# Side-chain substitutions in a minibinder against a MarR-type protein

The target is an HTH marR-type domain-containing protein from Actinomycetes.

Target sequence: MAESSELRADQVQAWRAYLEGSVRLETCVDAALRASSGLSLIDYHLLLLLREAPQQRLRMSELADRMVFSRSRITYQVNSMIKRGLLTREPAPGDGRGYRAVLTATGLETFLAAAPGHARTVRELFLDELTEDELACLGKIFTRTRARLERAENAAAAERG

Starting binder sequence: LQKFIEKLFEKEGEKWAENYMRDKEPGVRLSEKELRILLQVFVKELKKKFPFLYSVSPELMKKVEDKFFPKFLKIIRKLEAEQAAELAAAQ

Computed backbone of the complex, before any changes:
């Protein structure tokens, strides 16, 4: 296909730098978080979403959307965290068969205890080295990319339904 | 004994709150419910530093915690206000 031969060298270089850099950064952050708190990065992100949610609970479907997980993957993750006492599950209001994941006091405590060290790790490994322009550019790029991908996903879903 | 533990909470709690707020994500306000939970994080760390606290009755510990909480809340709200002012100045 002619499209792969049409990528500019600077585009390929940027894409490879993003892929390799982001994988290594995520791996280091995850390892540090596990060592300090016993939480994986996925555990932490799910706790953060629930902490930010109204009444610290979200529908399983909303969690799947926000985590960009399949239905089965979010169910597995939530079940694992319930076994660790970090979450409970309750029937969703107005939905006869749907459930909400609920942040427990233990889950909130675990999150609050982990948050400063996690933030420090992200600052030390990545954010503190960025110039103001680089930081602004990073935020702009990924805010725009997320919005575009979400619109594309919603448009695809509407055509199928 | 109660007065001694109260003084310990006051001395250690302000320093602990300052360190906590320095490291956490700025601009995220903590609800009173969250601050009650955060106080428990502080108490667990304080017990590690001063192991005799493990021997104090749960009833006495709760009494000291409840007396300290208003001061803890005031410290955290002050630090949150300082962070909010710094964020506004940077924009």
């Amino acid at each position: 296909m002619a499209e792969s031969s049409e990528l500019r060298a600077d585009q390929v270089q940027a894409w490879r730098a993003y892929l390799e850099g982001s994988v290594r950064l995520e791996t280091c952050v995850d390892a540090a978080l596990r060592a300090s708190s016993g939480l994986s990065l996925i555990d932490y992100h799910l706790l953060l979403l629930l902490r930010e949610a109204p009444q610290q609970r979200l529908r399983m479907s909303e969690l799947a959307d926000r985590m960009v997980f399949s239905r089965s993957r979010i169910t597995y993750q939530v079940n694992s965290m319930i076994k660790r006492g970090l979450l409970t599950r309750e029937p969703a209001p107005g939905d006869g068969r749907g459930y909400r994941a609920v942040l427990t006091a233990t889950g909130l405590e675990t999150f609050l205890a982990a948050a400063p060290g996690h933030a420090r790790t992200v600052r030390e490994l990545f954010l503190d080295e960025l110039t103001e322009d680089e930081l602004a550019c990073l935020g702009k790029i990924f805010t725009r990319t997320r919005a575009r991908l979400e619109r594309a996903e919603n448009a695809a879903a509407a055509e199928r339904g | 004994l109660q007065k001694f533990i109260e003084k310990l909470f006051e001395k250690e709690g302000e320093k602990w709150a300052e360190n906590y707020m320095r490291d956490k994500e700025p601009g995220v306000r903590l609800s009173e419910k969250e601050l009650r939970i955060l106080l428990q994080v502080f108490v667990k760390e304080l017990k590690k530093k001063f192991p005799f606290l493990y021997s104090v009755s749960p009833e006495l510990m709760k009494k000291v915690e409840d007396k300290f909480f208003p001061k803890f809340l005031k410290i955290i709200r002050k630090l949150e206000a300082e962070q909010a002012a710094e964020l506004a100045a940077a924009q």

All structures and binding effects described here are predicted by computation, and none has been measured.

## 1. E34→Y

If the binder undergoes E34→Y, its complex with the target is predicted to form far less readily. In the starting design, E34 on helix 2 makes a salt bridge with target R51, hydrogen-bonds to target Q56 and rests against target L108. The mutant has no reliable bound structure, but tyrosine probably fits poorly because it puts a bulky, neutral ring where a carboxylate pairs with arginine. E34 stays.

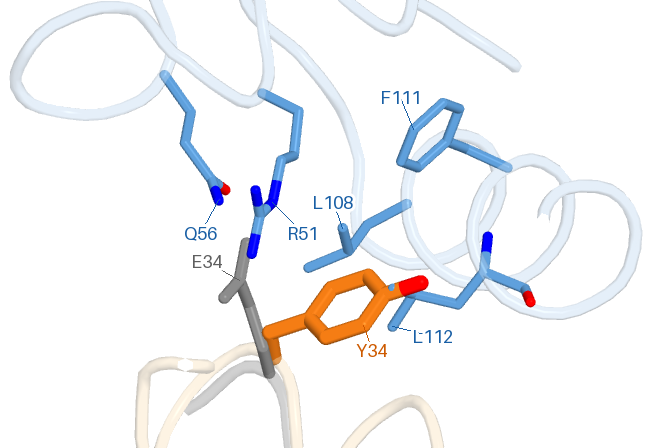
E34→Y overlaid on the earlier design's pose, with the old side chain in gray, the new one in orange, and target R51, Q56, L108, F111 and L112 in blue. Here and below, any dashes link polar atoms that lie close in one sampled model; the text counts only contacts that most of the models share.

## 2. K44→Y

Predicted affinity after K44→Y is greatly reduced. Binder K44, farther along helix 2, forms a salt bridge with target E109. Tyrosine cannot supply the positive charge, which may be why the mutant cannot be placed on the target with confidence. The lysine is retained.

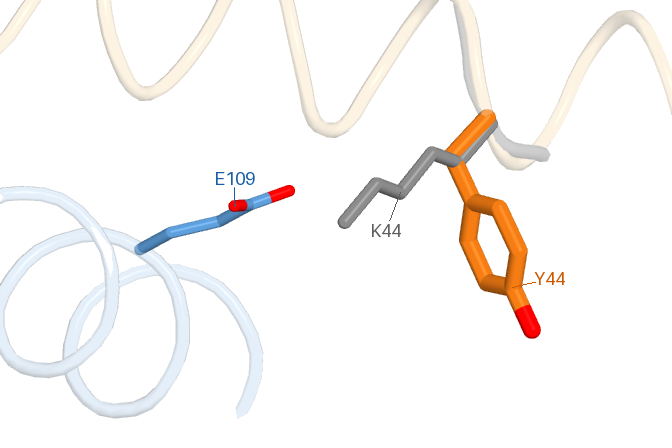
K44→Y overlaid on the earlier pose, beside target E109.

## 3. L38→R

The binder with L38→R is expected to bind far less avidly than the best design so far, still the starting sequence. Its L38, on helix 2, lies against target L112, and with arginine there the modelled complex becomes uncertain. A likely reason is the cost of drawing a long, charged side chain out of water and into a hydrophobic contact. The substitution is dropped.

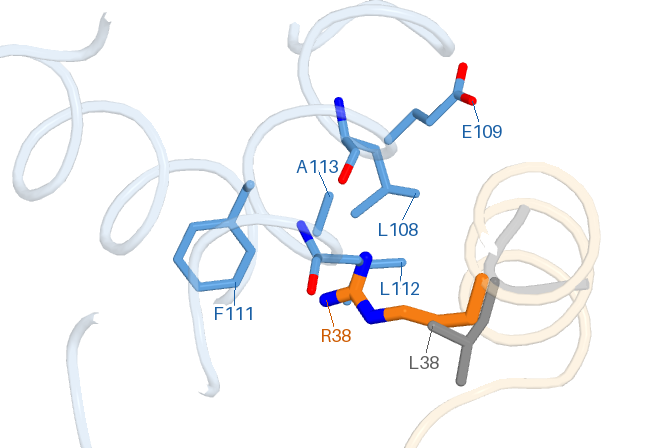
L38→R overlaid on the earlier pose, with target L108, E109, F111, L112 and A113.

## 4. D23→E

With D23→E introduced, the computed affinity rises. Binder D23, on helix 1, touches target P116, forms salt bridges with target R120 and R123, and has a backbone hydrogen bond to R123. Glutamate preserves these except for the R123 salt bridge, so the contacts alone do not explain the gain. Its extra methylene may let the charge meet R120 at a more comfortable geometry. E23 is carried forward.

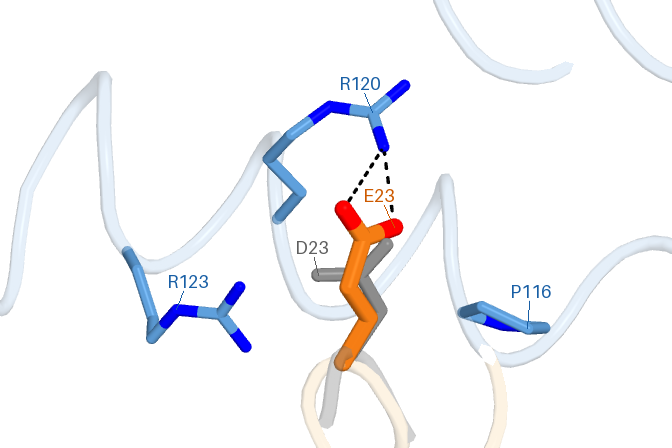
D23→E with target P116, R120 and R123.

## 5. K24→G

With K24→G, the prediction is that the binder may well bind more avidly. Its loop residue K24 only grazes target P116 and A119, and glycine keeps just a faint contact with P116. No new interaction accounts for the improvement. Glycine may ease the turn out of helix 1, or it may help to remove a positive charge near the target's arginines. G24 joins E23 in the best design so far.

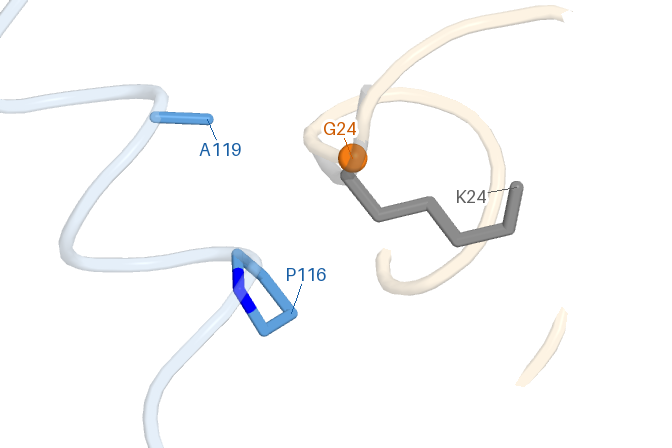
K24→G with target P116 and A119.

## 6. L38→R

The L38→R substitution, now made alongside E23 and G24, again sharply reduces predicted affinity. Binder L38 still meets target L112, and arginine again leaves no dependable binding arrangement. The gains elsewhere apparently cannot offset the disruption of this nonpolar contact, and L38 stays.

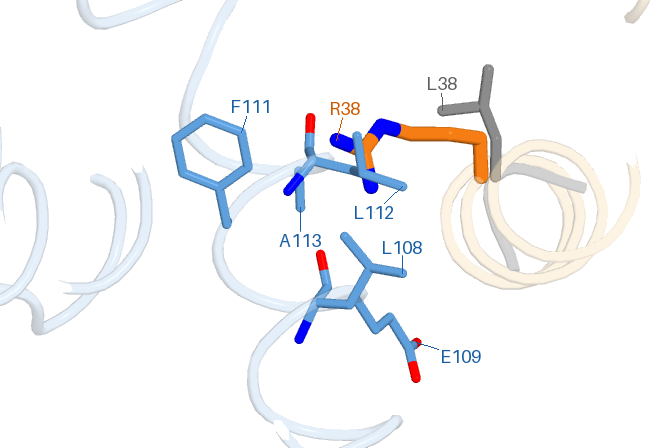
L38→R overlaid on the earlier pose, among target L108, E109, F111, L112 and A113.

## 7. E34→M

If the binder undergoes E34→M, the complex is expected to form far less readily. Methionine is flexible and could in principle lie against target L108, but it cannot reproduce glutamate's bonds to target R51 and Q56. No trustworthy placement emerges. Together with the tyrosine mutant, this suggests that the position depends on charge and hydrogen bonding, and E34 is kept.

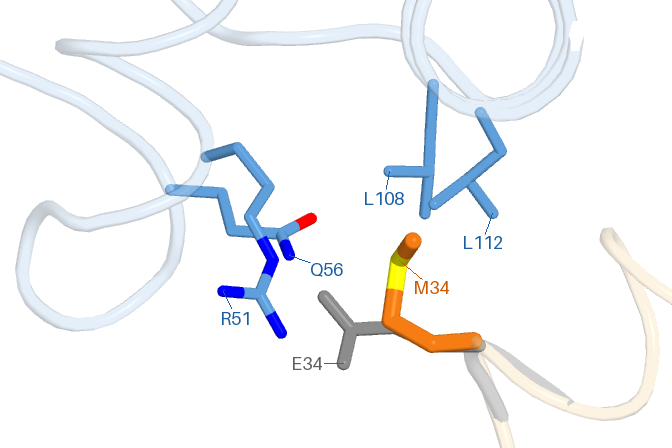
E34→M overlaid on the earlier pose, with target R51, Q56, L108 and L112.

## 8. I37→A

Modelled affinity after I37→A is reduced. From helix 2, binder I37 reaches target A105, L108, E109 and L112, whereas alanine reaches only L108. Binder R29 also loses its backbone hydrogen bond to target R51. In exchange, binder K33 hydrogen-bonds to target Q56, and binder Q40 and V41 meet target E109. These additions seem not to replace the packing of the larger side chain, and I37 stays.

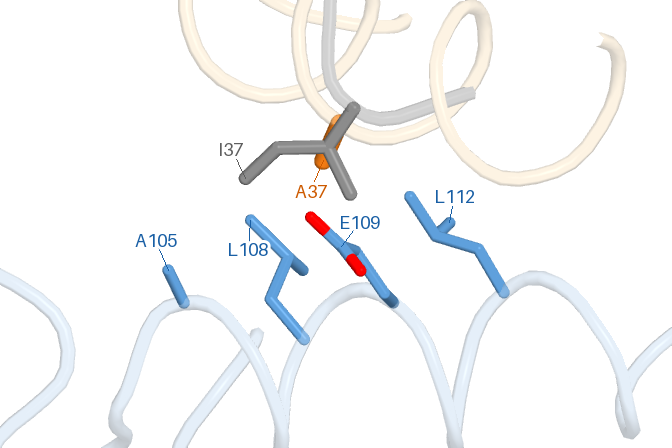
I37→A with target A105, L108, E109 and L112.

## 9. E23→N

The binder with E23→N is predicted to bind less avidly than the best design so far. Asparagine keeps the contact with target P116 and the backbone hydrogen bond to target R123, but loses both the salt bridge and the packing with target R120. It is neutral and shorter than glutamate, so charge and reach may both matter. E23 is retained.

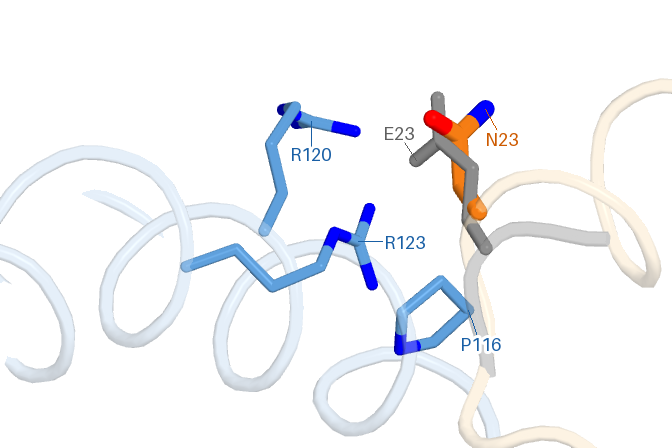
E23→N with target P116, R120 and R123.

## 10. L30→F

With L30→F introduced, predicted affinity rises. This binder loop position only brushes target R51 and L112 with either side chain, and binder I37 loses its contact with L112, so the contacts offer no clear explanation. The larger ring might fill space at the edge of the interface or steady the loop. F30 is carried forward with E23 and G24.

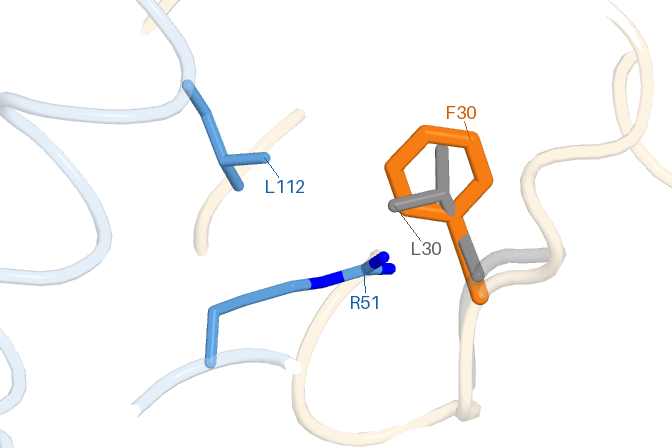
L30→F with target R51 and L112.

## 11. F30→V

With F30→V, the modelled binder may well bind far less avidly. Valine retains a light touch on target R51 but no longer reaches target L112, and binder E25 now sits close to the like-charged target E52. A small, branched residue may let the loop shift into a repulsive position. The ranking of phenylalanine over leucine and valine suggests that bulk helps here, and F30 stays.

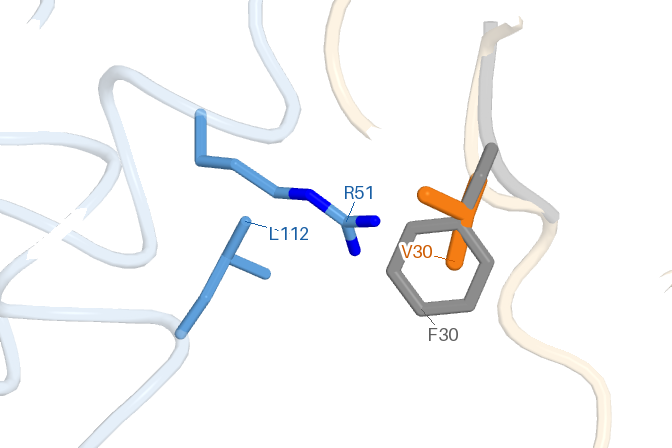
F30→V with target R51 and L112.

## 12. Y20→M

The Y20→M substitution greatly reduces computed affinity. Binder Y20, on helix 1, lies against target L112 and P116 and hydrogen-bonds to the L112 backbone, while methionine merely skims P116. Binder E34 and I37 gain contact with L112, but E34 loses its hydrogen bond to target Q56 and I37 leaves target A105. Tyrosine thus appears to help seat helix 2 as well as its own helix, and it is kept.

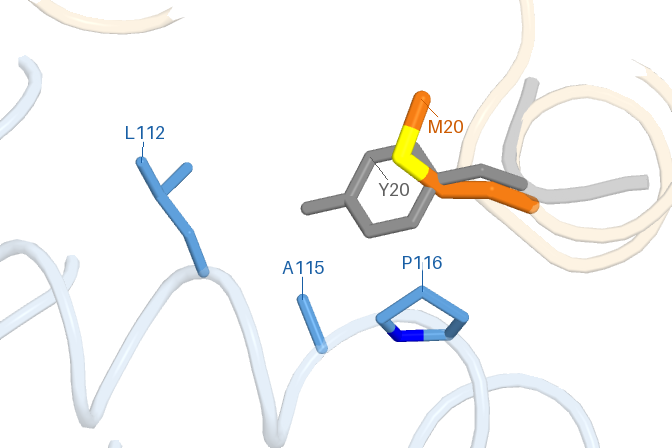
Y20→M with target L112, A115 and P116.

## 13. L73→S

If the binder undergoes L73→S, the complex is predicted to form about as readily as before. Position 73 is on binder helix 4, where neither residue makes lasting contact with the target. A salt bridge appears between binder E23 and target R123, with no evident benefit. The substitution is not adopted.

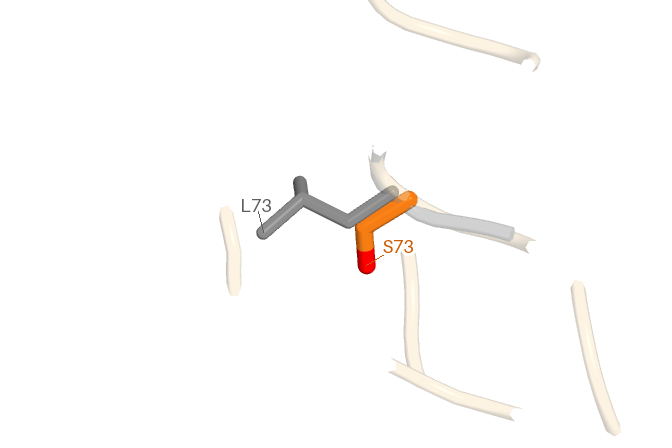
L73→S, with no target residue near enough to be drawn.

## 14. I37→A

Expected affinity after I37→A, this time with F30 present, is again reduced. Isoleucine contacts target A105, L108 and E109, and alanine keeps only L108. Binder K33 and Q40 again pick up target Q56 and E109 respectively, while binder E23 slips off target P116. Lost packing at position 37 is common to both alanine mutants, making it the likeliest cause. I37 remains.

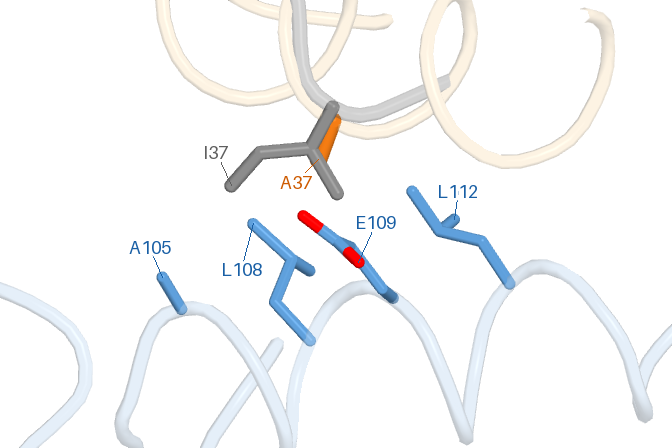
I37→A beside target A105, L108, E109 and L112.

## 15. A84→E

The binder with A84→E is expected to bind about as avidly as the best design so far. Neither alanine nor glutamate at this helix 4 position engages the target consistently, which probably explains why the added charge makes little difference. A84 is left in place.

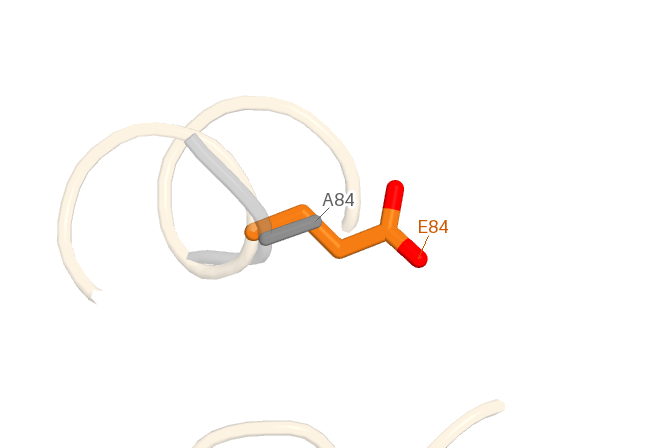
A84→E, with no target residue close enough to show.

## 16. Y20→L

With Y20→L introduced, predicted affinity falls steeply. Leucine still sits against target P116 but gives up the packing and backbone hydrogen bond at target L112. Binder E34 and I37 gain contact with L112, yet E34 loses target Q56, and binder E23 loses target P116 and its backbone hydrogen bond to target R123. Binder E25 also approaches the negative charge of target E52. As with methionine, hydrophobicity alone seems insufficient, although neither mutant separates the role of tyrosine's ring from that of its hydroxyl. Y20 stays.

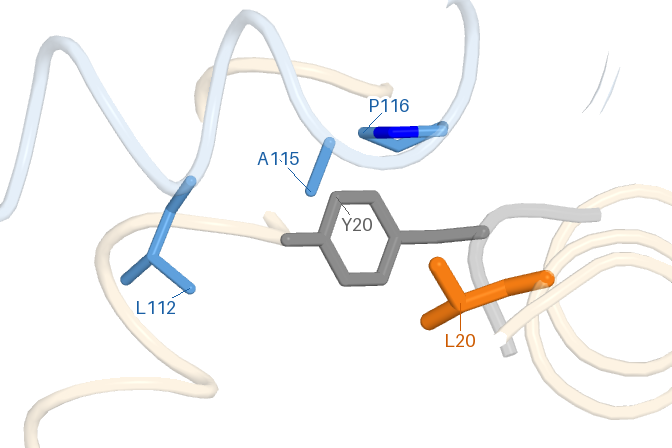
Y20→L with target L112, A115 and P116.

## 17. V41→E

With V41→E, the binder may well bind far less avidly, according to the prediction. Its V41, on helix 2, rests on the methyl group of target A113, and the mutant finds no well-defined position on the target. Glutamate would probably bury a charge against a nonpolar surface and might also be repelled by target E109. V41 is retained.

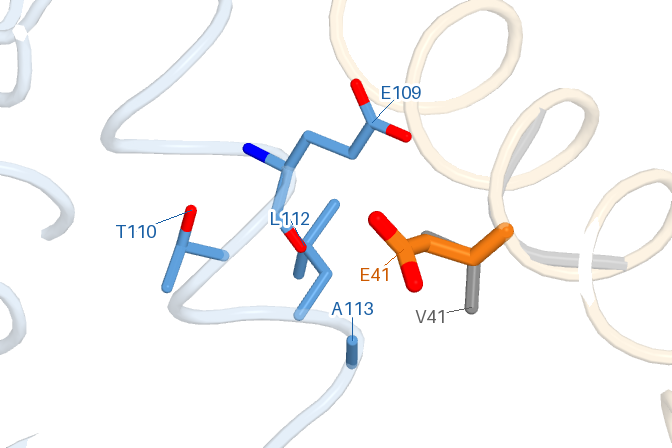
V41→E overlaid on the earlier pose, with target E109, T110, L112 and A113.

## The resulting design and what the target wants

The best design overall carries D23→E + K24→G + L30→F. It is predicted to bind far better than the start, with a confidently modelled interface.

Final binder sequence: LQKFIEKLFEKEGEKWAENYMREGEPGVRFSEKELRILLQVFVKELKKKFPFLYSVSPELMKKVEDKFFPKFLKIIRKLEAEQAAELAAAQ

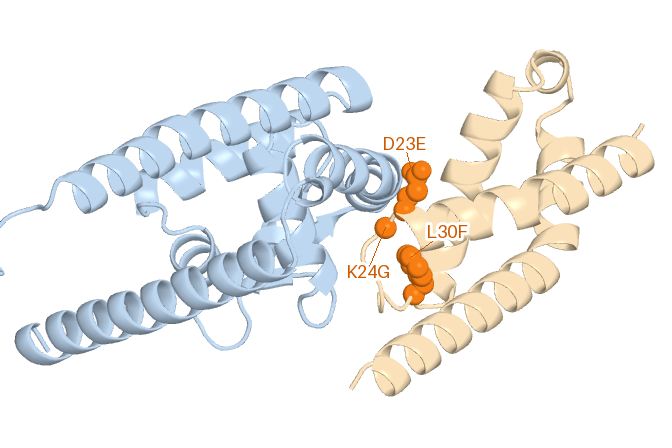
The whole final complex, with the target in pale blue, the binder in pale orange and the side chains that differ from the start as orange spheres.

The predictions favor a binder that covers the target helix from A105 to R123 with nonpolar side chains flanked by complementary charges. On binder helix 2, I37, L38 and V41 supply the packing, while acidic E34 pairs with target R51 and basic K44 with target E109. On binder helix 1, the preferred residues are tyrosine at 20, which combines packing with a hydrogen bond to the target's L112 backbone, and glutamate at 23, facing target R120.

In the binder loop, where R29 makes a backbone hydrogen bond to target R51, the predictions favor glycine at 24 and a large aromatic residue at 30, even though both touch the target only lightly. The helix 4 substitutions at 73 and 84 make little difference. The changes to avoid in the binder are introducing charge at 38 or 41, removing it at 23, 34 or 44, shrinking 30 or 37, and exchanging Y20 for a purely hydrophobic chain.